# Tuning a helical minibinder against a PepSY-like protein

The surface this binder covers is mostly β-strand and loop, and it is rich in aspartate and glutamate. It belongs to a PepSY-like domain-containing protein from Catalimonadaceae. The binder, 64 residues long, presents two helices rich in arginine.

Target sequence: MRFFALTLMLSAFSLVSYGQKDIDPSAVPNVVKDAFKVEFADATDVEWELKDNHYEAEFEVNDTDYHALLDTSGKIISHKQEIEESELPAEVLTAIQNDFSDYKVDDAEKLMKDGEIYYQVELEKFLSDQEKVFSETGELRDDISYWN

Starting binder: DITGIRRFFRRFFQRILDRFRYDENGEPRQLNGRELILYVIVRRIYRIVKLFFKGLRAILRALQ

At the outset, the binder's first helix lies against target Asp45, Glu47, Glu58 and Glu60, while its second reaches Asp106 and the stretch from Glu124 to Asp129. All structures here are predicted, and every verdict on binding is calculated from those models rather than measured. Each step makes one or more swaps in the binder and is compared with the current lead, the best design so far.

## Step 1: Arg7Phe

Binder Arg7, in the first helix, forms salt bridges with target Glu47 and Glu58 and a hydrogen bond to the Asp45 backbone. Replacing it with phenylalanine is predicted to improve binding, and the variant becomes the current lead.

The ring gives up those polar bonds and rests against target Glu47, Glu58 and Phe59. Glutamates have nonpolar stems beneath their charged tips, and covering these with a flat ring may be worth more than pairing the charges.

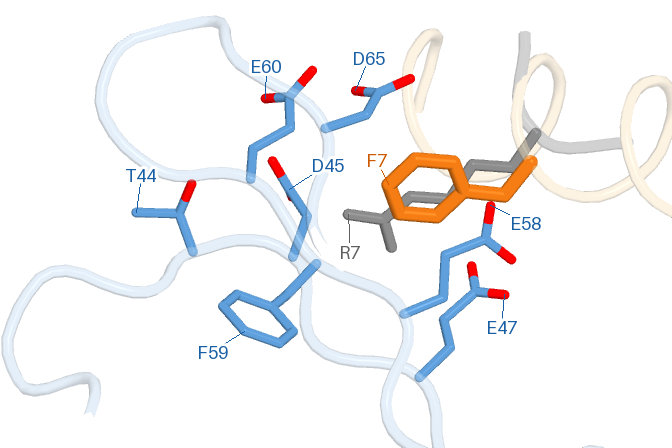
Arg7Phe near target Glu47, Glu58 and Phe59, with the old side chain in gray, the new one in orange and target residues in blue. Throughout, dashed lines are the polar contacts of just the one model drawn; a bond that most other predictions lack is treated as absent in the text.

## Step 2: Ile45Trp

Ile45, in the binder's second helix, has no lasting contact with the target. With tryptophan there, computed binding stays about level, and the lead keeps isoleucine.

The larger ring reaches target Met9, but this contact outside the main site apparently adds little.

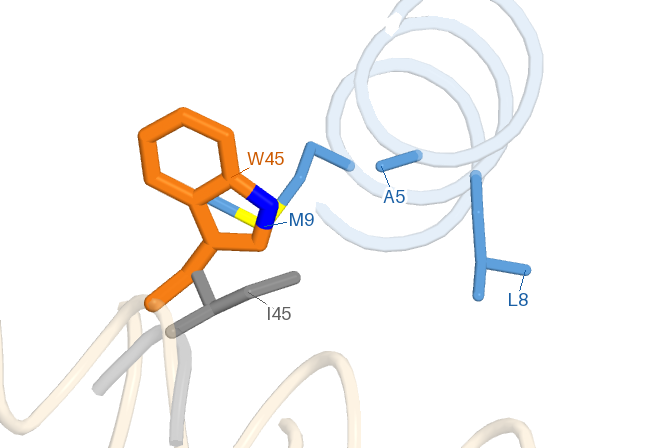
Ile45Trp with target Ala5, Leu8 and Met9.

## Step 3: Gly4His

Binder Gly4, early in the first helix, only grazes target Glu47. The swap to histidine is expected to enhance affinity, so His4 joins Phe7 in the current lead.

The imidazole ring lies against Glu47 and hydrogen-bonds to it. It probably helps by filling space that glycine left empty, and replacing glycine may also steady the helix.

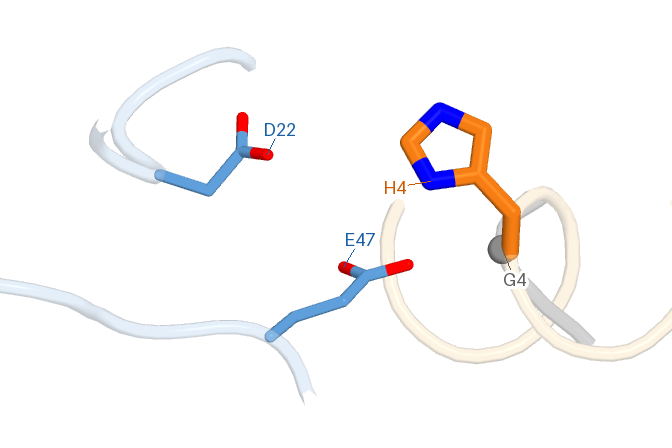
Gly4His with target Asp22 and Glu47.

## Step 4: Arg10Gln

Arg10 of the first helix leans on target Glu58 and forms a salt bridge with it. Glutamine in its place is predicted to impair binding, and arginine stays.

Gln10 hydrogen-bonds to target Asp65 instead. A neutral amide seems a poor substitute for a positive charge paired with Glu58.

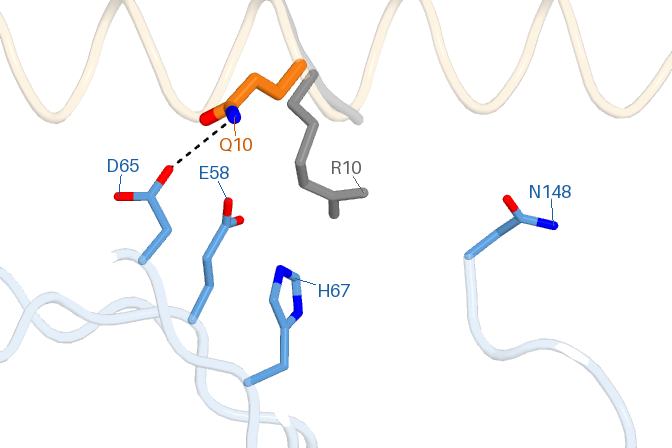
Arg10Gln with target Glu58, Asp65 and His67.

## Step 5: Arg6Lys/Phe7Tyr/Tyr39Asn

In the first helix, Arg6 pairs with target Glu60 and Asp65, and Phe7 covers Glu47, Glu58 and Phe59. In the second, Tyr39 touches and hydrogen-bonds to target Asp129. Together the swaps are predicted to stabilize the complex, and all three enter the current lead.

Lys6 keeps the salt bridges. Tyr7 retains the ring contacts, extends them to Asp45 and hydrogen-bonds to that residue's backbone, while Asn39 makes no steady contact. Because the swaps arrive together, this step cannot assign the gain to any one of them.

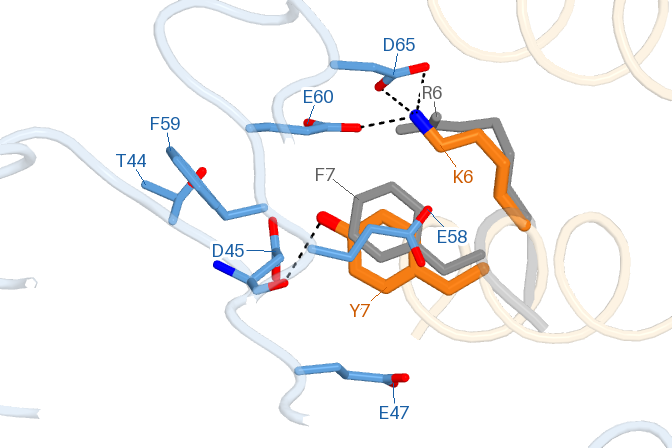
Phe7Tyr and Arg6Lys with target Asp45, Glu47, Glu58, Glu60 and Asp65.

## Step 6: Arg47Glu

Binder Arg47, in the second helix, forms salt bridges with target Asp106 and Glu124. When it becomes glutamate, computed binding goes down, and the swap is discarded.

The new carboxylate sits close to those same acidic groups. Attraction has turned into repulsion, which is the likely cause.

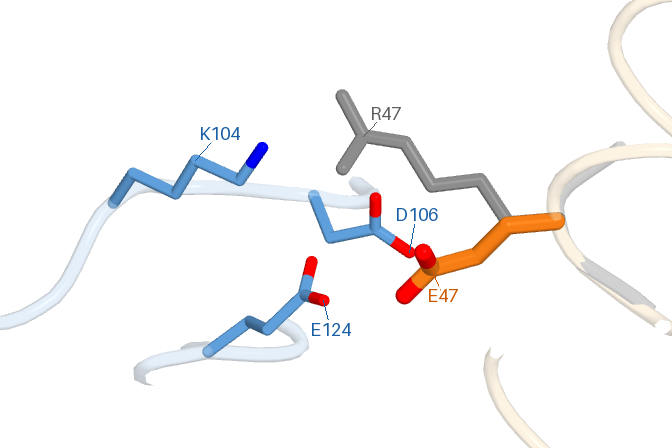
Arg47Glu with target Lys104, Asp106 and Glu124.

## Step 7: Tyr7Phe

Binder Tyr7 hydrogen-bonds to the target's Asp45 backbone and lies across Asp45, Glu47, Glu58 and Phe59. Removing its hydroxyl leaves predicted binding essentially unchanged, and the lead retains tyrosine.

Phe7 loses the Asp45 contacts but keeps the rest. The ring therefore seems to be what matters, and the hydroxyl alone is unlikely to explain the gain in step 5.

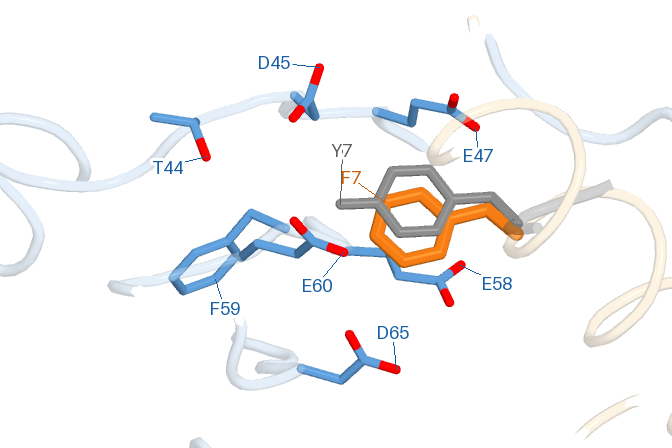
Tyr7Phe with target Asp45, Glu47, Glu58 and Phe59.

## Step 8: Arg47Lys

Binder Arg47, paired with target Asp106 and Glu124, now becomes lysine. Expected affinity is about the same, so arginine remains.

Lys47 reproduces the salt bridges and the packing against Asp106. Read alongside step 6, this suggests that the site responds to charge more than to the shape of the group carrying it.

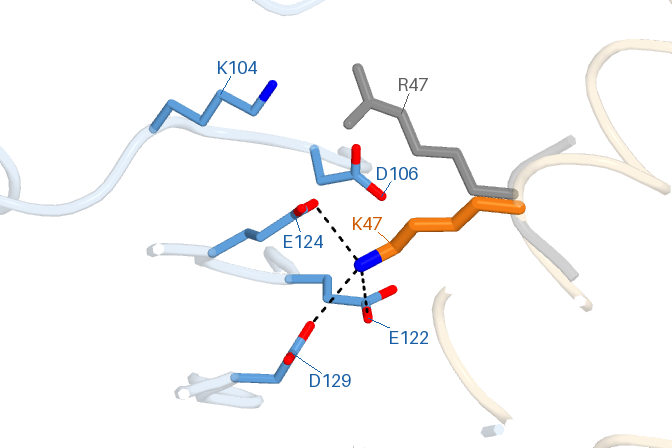
Arg47Lys with target Asp106 and Glu124.

## Step 9: Phe8Leu

Phe8 of the binder's first helix rests on Val16 and Gly19, in a helix of the target. Leucine has no clear effect on the predicted stability of the complex and is not adopted.

Leu8 still meets Val16 and touches Gln20 in place of Gly19. A smaller hydrophobic side chain appears sufficient here.

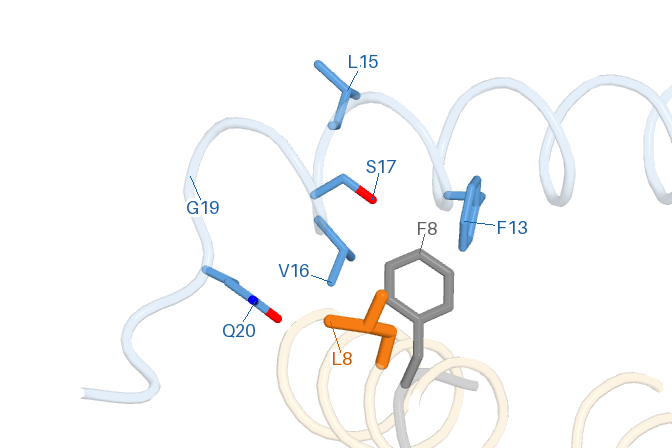
Phe8Leu with target Val16, Gly19 and Gln20.

## Step 10: Asp1Asn/Phe8Leu/Val40Pro

Asp1, at the binder's tip, lies near the like-charged target Asp45. Phe8 contacts target Val16 and Gly19, and Val40, in the second helix, touches target Leu127. This combination is predicted to impair binding severely, and the lead is unchanged.

The modelling finds no reliable placement for the variant, so its contacts cannot be read. Leu8 was tolerated alone. Proline is the natural suspect, since it lacks the backbone NH that a helix needs, but its effect is not separated from that of Asn1.

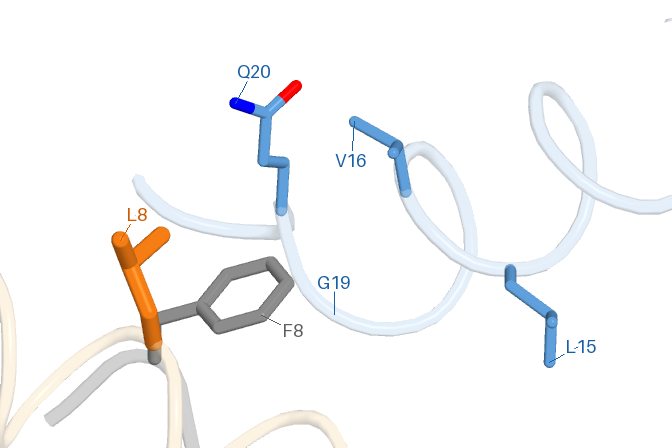
Phe8Leu, with the variant overlaid on the lead's pose, beside target Leu15, Val16, Gly19 and Gln20.

## Step 11: Tyr7Lys/Arg11Glu/Arg57Ser

Binder Tyr7 covers the target strands around Glu47 and Glu58. Arg11 pairs with Glu47 and hydrogen-bonds to the Gly19 backbone, while Arg57, in the second helix, engages target Glu60, Asp63 and Asp65. Computed binding goes down sharply, and none of these swaps is kept.

How this variant would sit on the target is uncertain. Losing the ring at position 7 and placing an acid near Glu47 are both plausible causes, though neither is isolated from the other or from Ser57.

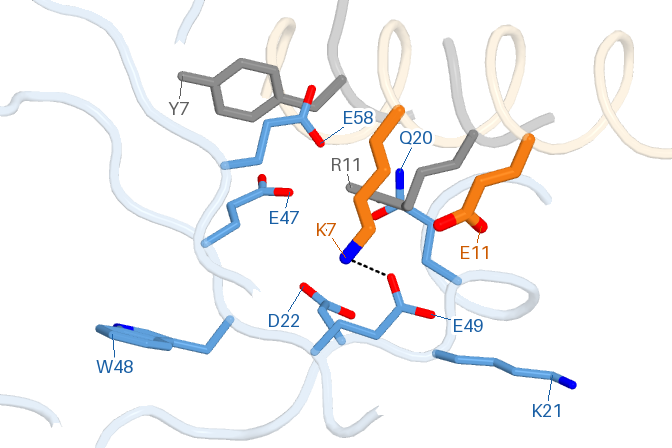
Tyr7Lys and Arg11Glu with target Asp22, Glu47, Glu49 and Glu58.

## Step 12: Arg15Lys

In the first helix, Arg15 touches target Tyr18 and Lys21, hydrogen-bonds to the Tyr18 backbone and pairs with Glu49. With lysine, predicted binding holds steady, and the lead keeps Arg15.

Lys15 preserves only the backbone hydrogen bond, which suggests that the other contacts contribute little.

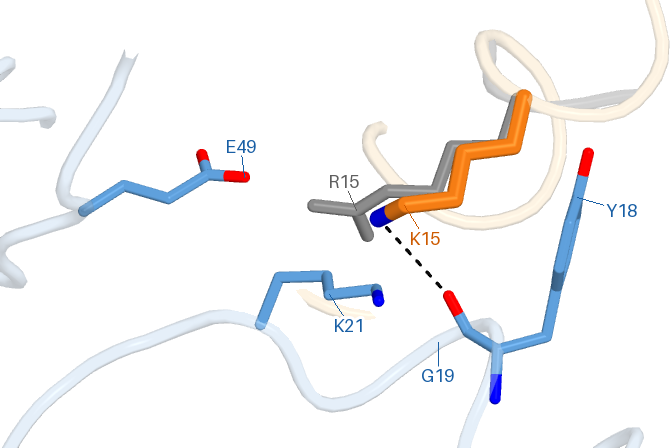
Arg15Lys with target Tyr18, Lys21 and Glu49.

## Step 13: Leu36Ser

Leu36 of the second helix touched target Leu127 in the starting design, but has no persistent contact in the current lead. Serine is expected to leave affinity much as it is, and is not carried forward.

Ser36 also stays clear of the target, so the position probably lies outside the working interface.

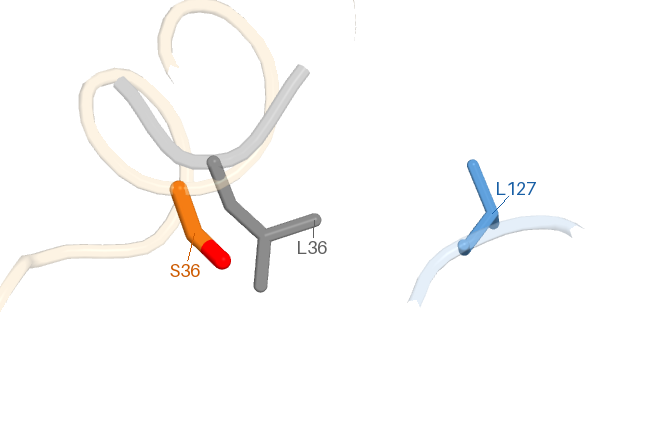
Leu36Ser with target Leu127.

## Step 14: His4Asn/Phe8Leu/Arg47Met

Binder His4 lies against target Asp45 and Glu47 and hydrogen-bonds to the latter. Phe8 rests on Val16 and Gly19, and Arg47 pairs with Asp106 and Glu124. The three swaps are predicted to destabilize the complex greatly, so the lead stands.

Asn4 scarcely reaches Glu47, and Leu8 keeps only Val16. Met47 still touches Asp106 but cannot form salt bridges. Since Leu8 was tolerated alone, the losses at positions 4 and 47 are the likelier causes, in unknown proportion.

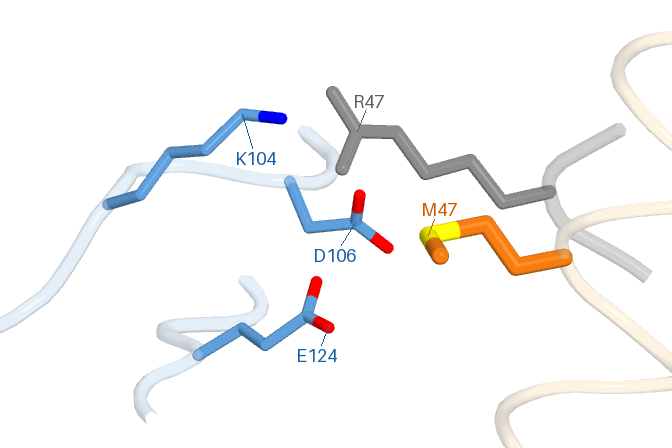
Arg47Met with target Lys104, Asp106 and Glu124.

## Step 15: Arg57Asn

Arg57, far along the second helix, forms salt bridges with target Glu60 and Asp65, touches Asp63 and hydrogen-bonds to its backbone. With asparagine, computed binding is about the same, and arginine stays in the lead.

Asn57 holds none of these contacts, so they do not explain the result. Lys6 also pairs with Glu60 and Asp65 in the lead, which may make Arg57 redundant.

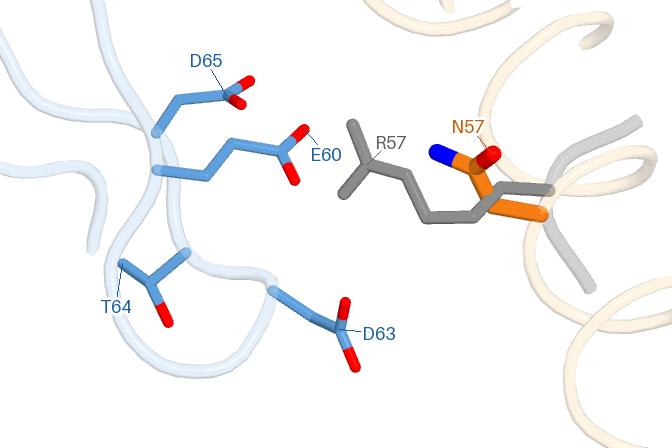
Arg57Asn with target Glu60, Asp63 and Asp65.

## Step 16: Arg44Gln

Arg44, in the second helix, pairs with target Glu124 and Asp129 and hydrogen-bonds to the Lys125 backbone. Glutamine is expected to reduce affinity and is set aside.

Gln44 merely brushes Glu124. As at position 10, the shorter, neutral side chain seems unable to replace an arginine among acids.

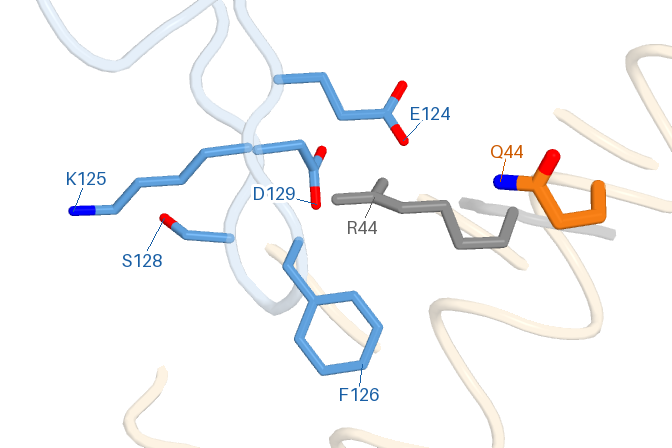
Arg44Gln with target Glu124, Lys125 and Asp129.

## The resulting design

The best design is the lead from step 5, which differs from the start by Gly4His/Arg6Lys/Arg7Tyr/Tyr39Asn. It is predicted to bind far better than the starting binder, and its interface is modelled with confidence.

Final binder: DITHIKYFFRRFFQRILDRFRYDENGEPRQLNGRELILNVIVRRIYRIVKLFFKGLRAILRALQ

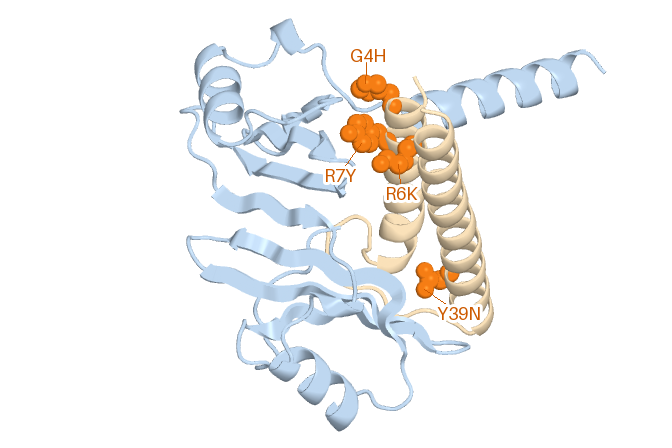
The whole final complex, with the target in pale blue, the binder in pale orange and side chains that differ from the start as orange spheres.

## What this target wants from a binder

The predictions favor positive charge at selected binder positions: Arg10 facing target Glu58, Arg44 facing Glu124 and Asp129, and arginine or lysine at 47 facing Asp106 and Glu124. They also favor rings on the first helix, with phenylalanine or tyrosine at 7 across target Glu47, Glu58 and Phe59, and histidine at 4 against Glu47. Even on this acidic surface, a well-placed ring can outperform an arginine.

Other positions look more forgiving. Leucine at 8, lysine at 15, serine at 36, tryptophan at 45 and asparagine at 57 each leave computed binding about level, so a contact seen in a model is not always needed.

The predictions argue against glutamine at 10 or 44 and against an acid at 47. An acid at 11 and a proline at 40 are also best avoided, although the evidence against each comes only from combined swaps.